# Side-chain swaps in a minibinder against a DUF2493 protein

The target was the DUF2493 domain-containing protein from Methanospirillum.

Target sequence: MKKLIVTGLRTCERKDLVYAEISKYISEIGGVDEIVSGGSKGVDTYTRQYAEEHGIKFKEFTPDFQSHINAATFIRDSEMAEYGTHLLVLSNGISKESKNLIAEARSHNLQVKSVGGFEGPSESEMYRPGTVPTLY

Starting binder sequence: QSKLPKEEIDREINHTAEDIQDLILESVESKEEYNEVFKDAKDKKAKSPEDVLDLLRIIAKNLKKYAKKEKQKENVKKIEKLLDELEELIKQR

All structures and outcomes were computed rather than measured, with binding judged by scoring the interfaces of predicted complexes.

## Glycine in place of Gln21

The first variant put glycine in place of the binder's Gln21 and ranked far worse than the starting design. From helix 1, the glutamine had hydrogen-bonded to the target's Thr73 and to the backbone of its Asn70. With glycine, the binder could not be placed reliably. Glycine has no side chain to make such bonds and also tends to loosen a helix, so either effect may have contributed. The starting design remained the incumbent, the best design so far.

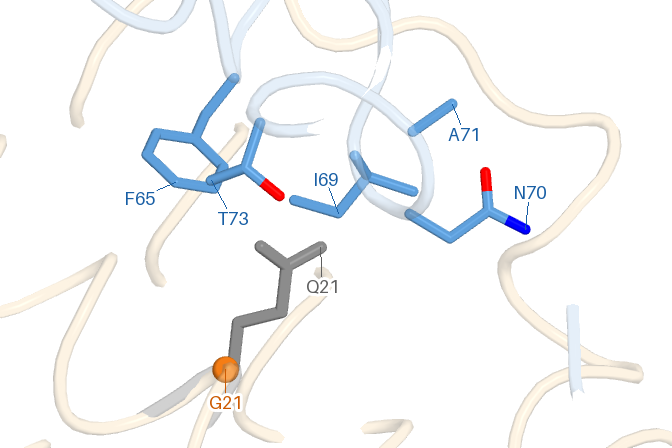
Glycine in place of Gln21, overlaid on the earlier pose, with the old side chain gray, the new residue orange and target residues, including Asn70 and Thr73, blue. The close-ups each come from a single predicted structure, whose polar contacts are dashed; the text goes by what most predictions agree on, which may be fewer bonds.

## Methionine in place of Ala17

With methionine in place of Ala17 in helix 1, predicted affinity was far higher. Both residues rested against the target's Phe65, but methionine's long, flexible, nonpolar side chain can cover more of an aromatic ring than a methyl group can. The binder's Gln21 also gained contact with that ring. Fuller burial of the phenylalanine probably explained the gain, and this variant became the incumbent.

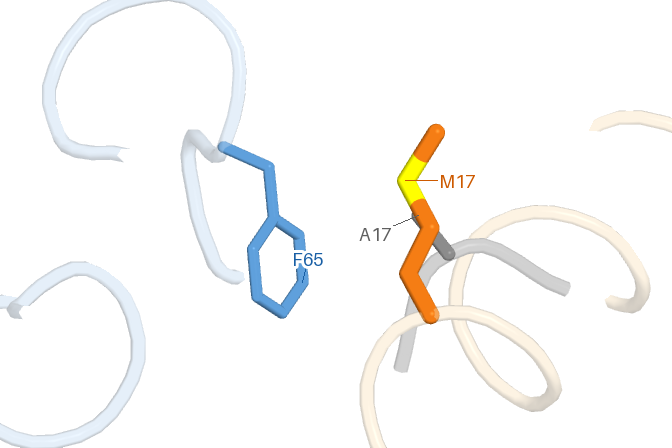
Methionine in place of Ala17, beside the target's Phe65.

## Leucine in place of Asn14 and Lys42, aspartate in place of Pro49

Leucines in place of Asn14 and Lys42, together with aspartate in place of Pro49, came out ahead in the prediction. All three original residues had only grazed the target. Now Leu14 in helix 1 packed against target Thr62, Leu42 in a loop lay against target Asn70, and Asp49 in helix 3 hydrogen-bonded to target Gln66.

Added nonpolar surface and a new hydrogen-bond acceptor apparently outweighed a lost salt bridge between binder Asp19 and target Arg10, although no single swap could be credited. All three were carried forward with Met17 in the new incumbent.

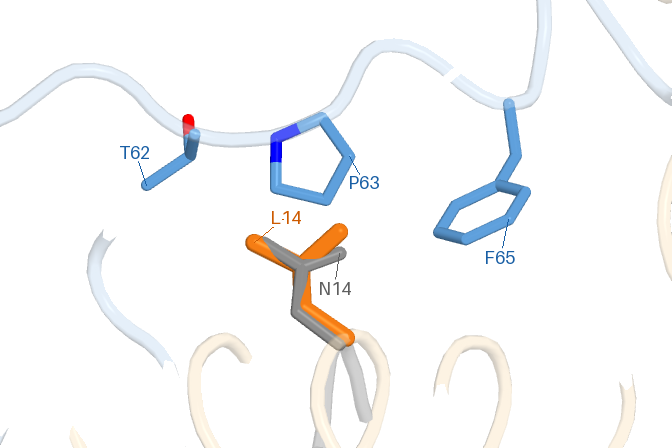
Leucine in place of Asn14, with the target's Thr62, Pro63 and Phe65.

## Glutamine in place of Ser30

Glutamine in place of Ser30 was far inferior to the incumbent by the score. This loop serine had made no lasting contact with the target, yet the variant had no dependable binding arrangement. The contacts did not explain the result.

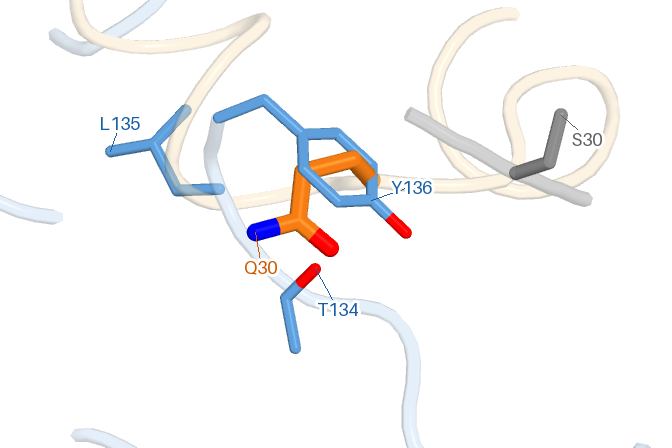
Glutamine in place of Ser30, overlaid on the earlier pose near the target's Thr134, Leu135 and Tyr136.

## Leucine in place of Ser30 and Ala41, tyrosine in place of Ala46

Predicted binding was greatly reduced by leucines in place of Ser30 and Ala41 plus tyrosine in place of Ala46, all in binder loops. Ala46 had nestled against target Gln66, and Ala41 had brushed target Ile69, but none of the new residues held a contact. The binder shifted, separating its Glu18 from target Pro63 and its Gln21 from target Phe65 and the Thr73 hydrogen bond. The larger side chains may have prevented the earlier fit, though their effects could not be separated.

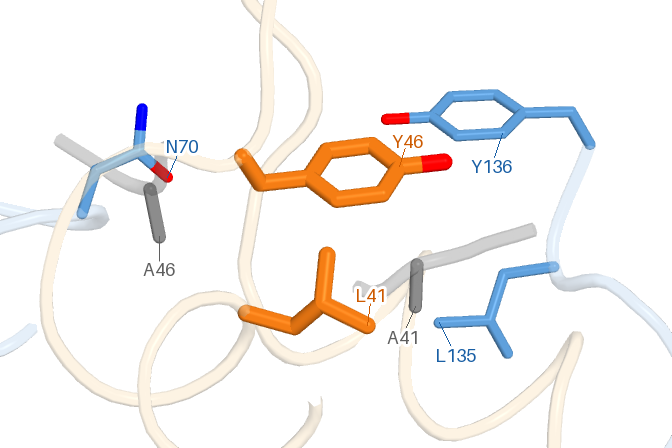
Tyrosine in place of Ala46 and leucine in place of Ala41, with the old binder overlaid on the new pose and the target's Asn70, Leu135 and Tyr136 drawn.

## Glutamate in place of Gln21, leucine in place of Lys71, arginine in place of Lys78

A variant with glutamate in place of Gln21, leucine in place of Lys71 and arginine in place of Lys78 ranked far worse, and its position on the target was uncertain. Neither helix 4 lysine had engaged the target consistently, which made position 21 the likeliest cause. Glutamate resembles glutamine in shape, but it carries a charge and lacks the amide group that can donate a hydrogen bond to target Thr73 or the Asn70 backbone.

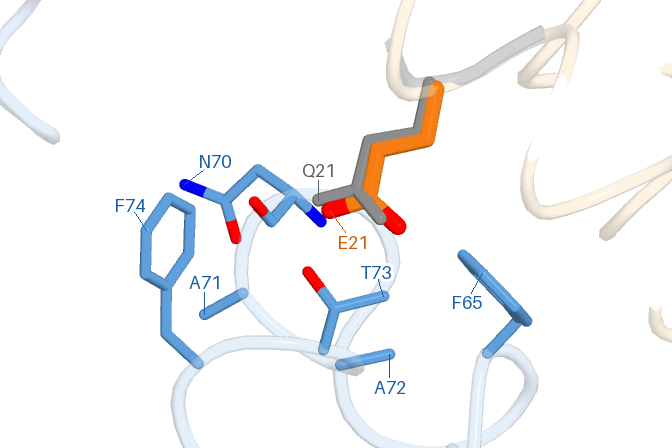
Glutamate in place of Gln21, overlaid on the earlier pose among the target's Phe65, Asn70, Thr73 and Phe74.

## Threonine in place of Glu18, isoleucine in place of Gln21, glutamine in place of Tyr34

Predicted affinity was lower with threonine in place of Glu18, isoleucine in place of Gln21 and glutamine in place of Tyr34. Glu18 in helix 1 had formed a salt bridge with target Arg76 and a hydrogen bond with target Ser40, while lying against the target's Arg10, Pro63, Phe65 and Thr73. Threonine kept only the Arg10 contact.

Ile21 still touched target Phe65 but could not make glutamine's hydrogen bonds, and Gln34 in helix 2 lost tyrosine's bond to target Asn70. These combined polar losses probably outweighed new contacts from binder Asp19 and Asp22 to target Arg10.

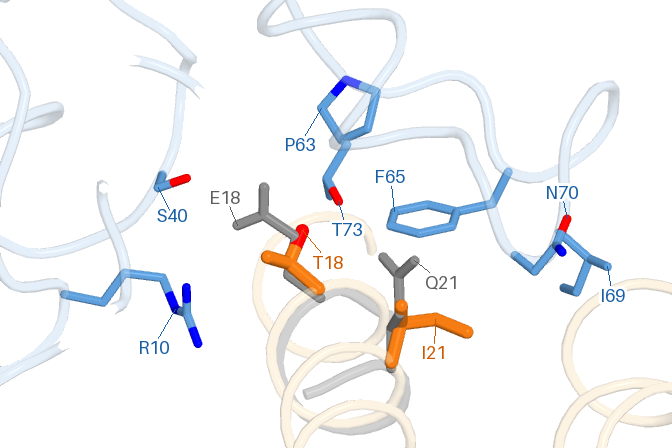
Threonine in place of Glu18 and isoleucine in place of Gln21, with the target's Arg10, Ser40, Phe65, Asn70 and Thr73.

## Glutamine in place of His15, glutamate in place of Ser48, phenylalanine in place of Leu56

Glutamine in place of His15, glutamate in place of Ser48 and phenylalanine in place of Leu56 together came out behind in the prediction. In helix 1, Gln15 preserved histidine's contacts with the target's Gly39 backbone, Ser40 and Lys41, and added a hydrogen bond to its Thr45. In helix 3, Phe56 kept target Ile69 and also reached Phe65, while Glu48 lost the loop serine's faint contact with target Gln66.

The binder also moved, trading the packing of its Ala46 against target Gln66 for hydrogen bonds from its Lys45 and Glu50. The contacts gave no clear cause, and gaining new ones did not guarantee a better rank.

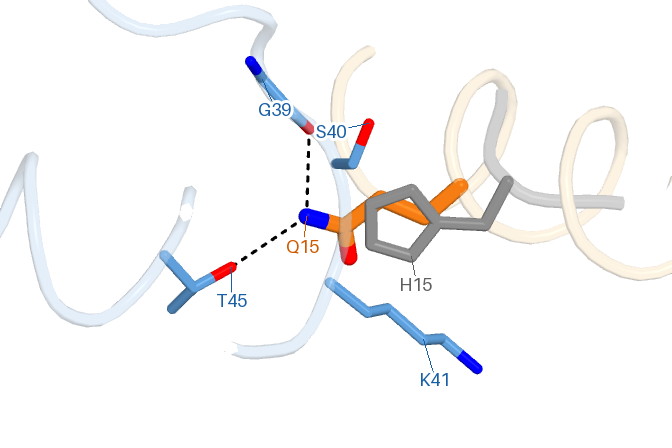
Glutamine in place of His15, with the target's Gly39, Ser40, Lys41 and Thr45.

## Lysine in place of Tyr34

Lysine in place of Tyr34 left predicted binding essentially unchanged, and the incumbent stood. The tyrosine's hydrogen bond to target Asn70 gave way to a glancing contact with target Phe74, and binder Gln21 lost its bond to the Asn70 backbone. Neither hydrogen bond seemed indispensable in this setting.

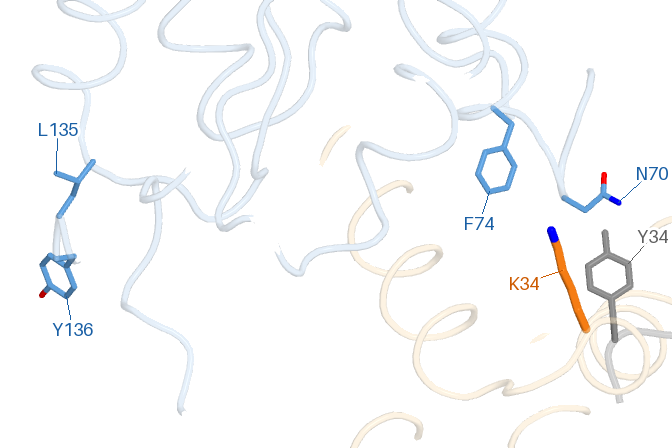
Lysine in place of Tyr34, with the target's Asn70, Phe74, Leu135 and Tyr136.

## Proline in place of Lys78

Proline in place of Lys78 ranked about level with the incumbent and was not kept. Neither residue made a stable target contact from helix 4. Proline usually disturbs helices, so the outcome suggested a position with little role in the interface, without showing that the fold would tolerate it.

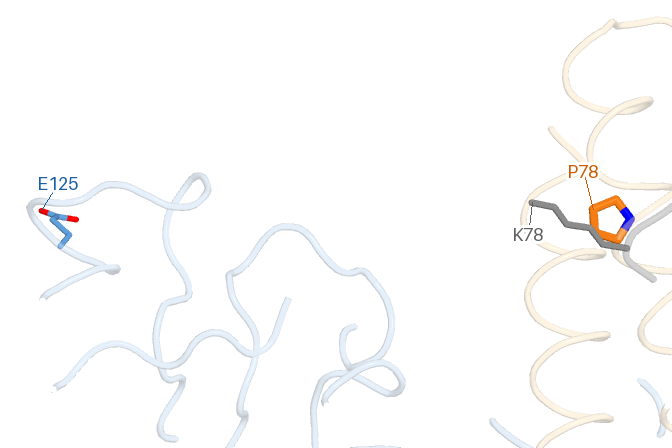
Proline in place of Lys78, with the target's Glu125.

## Histidine in place of Ala46

On its own, histidine in place of Ala46 was far inferior by the score. The contact with target Gln66 disappeared and the binder changed position. Its Gln21 lost the packing with target Phe65 and the bond to Thr73, and its Leu25 left target Phe74, although its Val52 gained target Ile69. The earlier variant containing Tyr46 had suffered the same Gln21 losses, suggesting that bulk in this loop unseated helix 1.

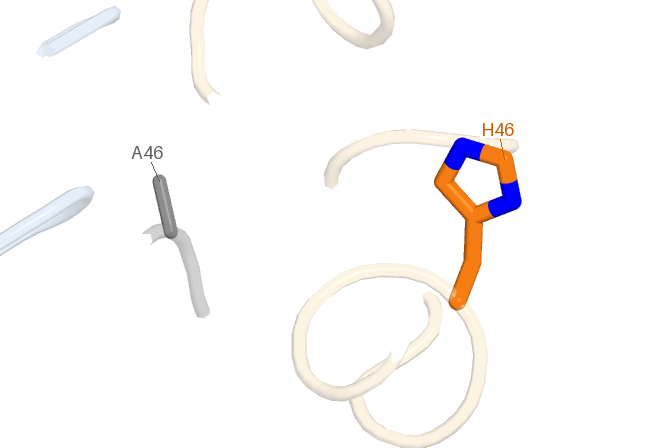
Histidine in place of Ala46, with the old binder overlaid on the new pose and no target residue near enough to draw.

## Arginine in place of Lys78

With arginine in place of Lys78, predicted affinity stayed about the same, and the incumbent was retained. The swap preserved the positive charge and added only a light touch on target Tyr127. Binder Asp19 regained its salt bridge to target Arg10 without evident benefit. This result made Arg78 an unlikely cause of the earlier drop when it accompanied Glu21 and Leu71.

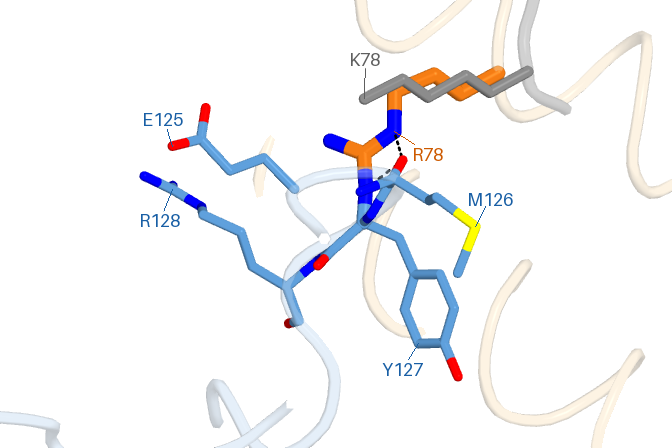
Arginine in place of Lys78, with the target's Glu125, Met126, Tyr127 and Arg128.

## Aspartate in place of Glu18

Aspartate in place of Glu18 ranked far worse, and the prediction did not settle on a bound position. Aspartate keeps the negative charge but is one methylene group shorter. Charge alone therefore appeared insufficient: the carboxylate probably needed glutamate's reach to meet the target's Arg76 and Ser40.

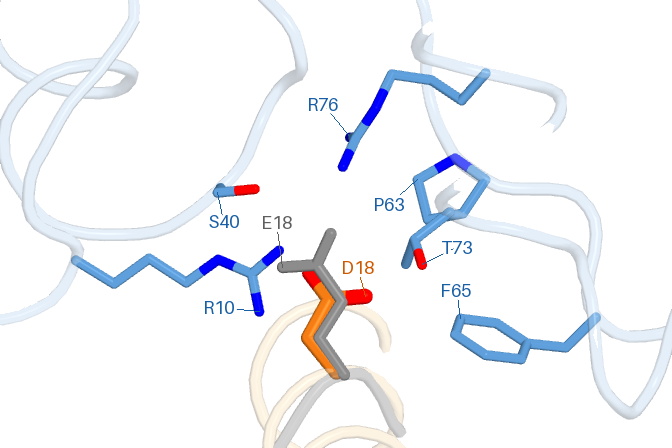
Aspartate in place of Glu18, overlaid on the earlier pose with the target's Arg10, Ser40, Thr73 and Arg76.

## Leucine in place of Met17 and Ala46, phenylalanine in place of Glu18

Leucines in place of Met17 and Ala46, combined with phenylalanine in place of Glu18, sharply reduced predicted binding and gave no trustworthy complex. The swaps reshaped the side chain covering target Phe65, enlarged the one beside target Gln66 and removed the charged partner of target Arg76. The last two changes echoed earlier setbacks, so Leu17 itself could not be judged.

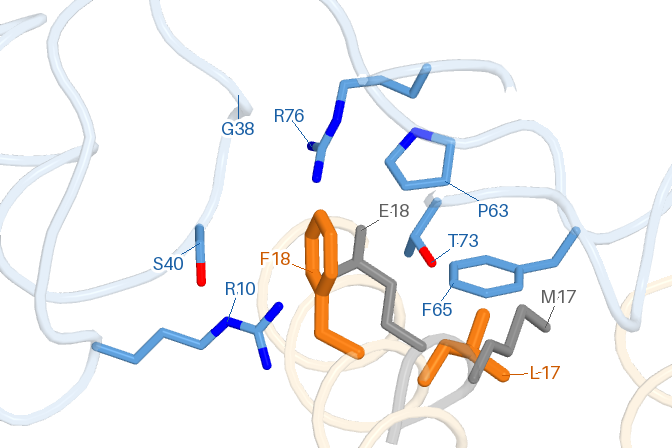
Phenylalanine in place of Glu18 and leucine in place of Met17, with the target's Arg10, Ser40, Phe65 and Arg76.

## Leucine in place of Arg11, alanine in place of Ser30, lysine in place of Leu56

The variant with leucine in place of Arg11, alanine in place of Ser30 and lysine in place of Leu56 came out far behind in the prediction. Arg11 in helix 1 had formed a salt bridge with target Glu60 and lain against target Arg48 despite their like charges. Leucine relieved that pairing but gave up the bridge and most of the contact. Lys56 replaced nonpolar packing against target Ile69 with a bond to its backbone, while Ala30 had no steady partner.

The binder shifted, picking up the target's Met126 and Pro133 while its Ala46 and Asp49 lost target Gln66. Either the missing bridge or the charge beside Ile69 could have contributed.

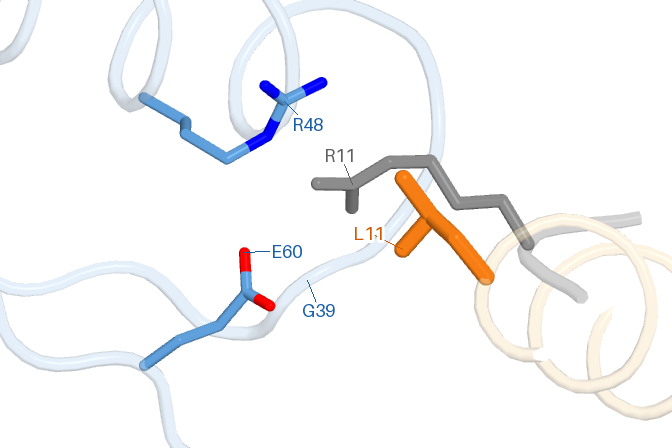
Leucine in place of Arg11, with the target's Gly39, Arg48 and Glu60.

## Phenylalanine in place of Glu18

Predicted affinity was far lower with phenylalanine in place of Glu18 as the only swap. The ring fitted against the target's Arg10, Ser40 and Pro63, but could supply neither the Arg76 salt bridge nor the Ser40 hydrogen bond. Binder Gln21 also lost its bond to the backbone of target Asn70. Nonpolar bulk seemed a poor substitute for a carboxylate at this polar site.

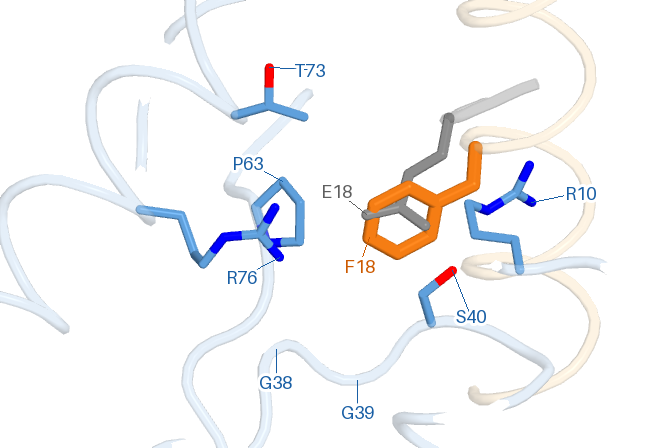
Phenylalanine in place of Glu18, with the target's Arg10, Ser40, Pro63 and Arg76.

## Asparagine in place of Asp19

Asparagine in place of Asp19 was inferior by the score. The helix 1 aspartate had paired with target Lys41, whereas the neutral amide held no regular contact. Binder Glu12 formed a salt bridge to that lysine instead, apparently without making up the loss. Since the swap hardly altered size, the missing charge was the likely cause.

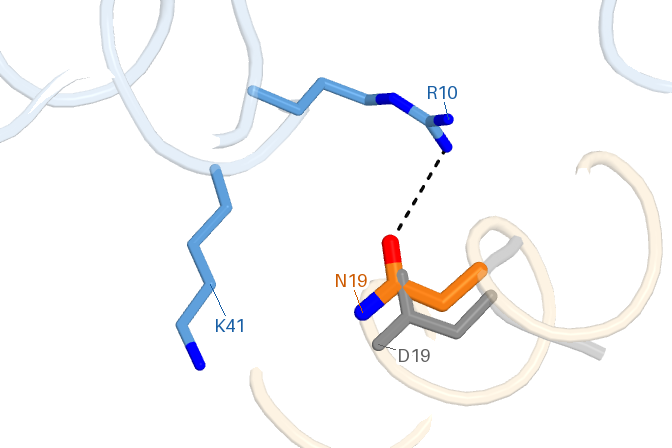
Asparagine in place of Asp19, with the target's Arg10 and Lys41.

## Glycine in place of Arg11, alanine in place of Glu18, leucine in place of Ala46

Glycine in place of Arg11, alanine in place of Glu18 and leucine in place of Ala46 together ranked far worse, with no reliable placement of the binder. The side chains that had bridged to the target's Glu60 and Arg76 were gone, and the residue beside its Gln66 was larger. Any of these changes might have been responsible.

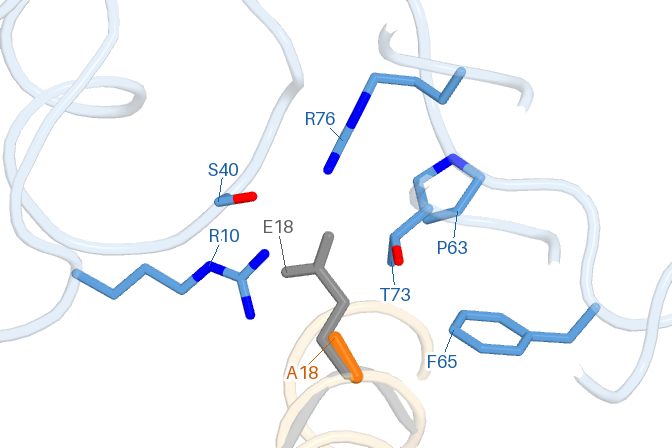
Alanine in place of Glu18, overlaid on the earlier pose with the target's Arg10, Ser40, Thr73 and Arg76.

## The final design

The overall best design carried methionine in place of Ala17, leucines in place of Asn14 and Lys42, and aspartate in place of Pro49. It ranked far better than the start, and its interface was predicted with confidence.

Final binder sequence: QSKLPKEEIDREILHTMEDIQDLILESVESKEEYNEVFKDALDKKAKSDEDVLDLLRIIAKNLKKYAKKEKQKENVKKIEKLLDELEELIKQR

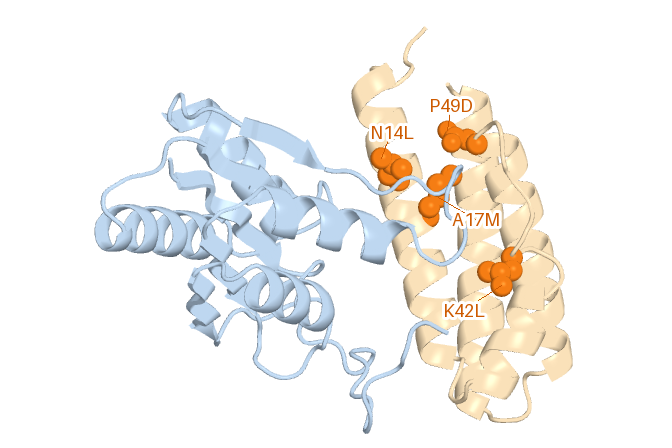
The final complex, with the target pale blue, the binder pale orange and side chains that differ from the start as orange spheres.

## What this target wants from a binder

The predictions favored an interface carried by binder helix 1. Its best-supported features were glutamate at 18 reaching target Arg76 and Ser40, glutamine at 21 meeting target Thr73 and Phe65, methionine at 17 covering that same ring, and a negative charge at 19 for target Lys41. Binder Arg11, Leu14 and His15 extended this face to the target's Glu60, Thr62 and Gly39, respectively, but were changed only in combinations.

Around the target loop from Phe65 to Asn70, the predictions favored a small alanine at binder position 46. Combined swaps gave weaker support for leucines at 42 and 56 and a hydrogen-bonding aspartate at 49. Binder positions 34 and 78 tolerated the single swaps tried.

By these predictions, the binder changes to avoid were shortening or neutralizing Glu18, removing the amide of Gln21 or the charge of Asp19, and enlarging Ala46. Ser30 was also best left alone, since every variant that replaced it ranked far worse even though it had no steady partner on the target.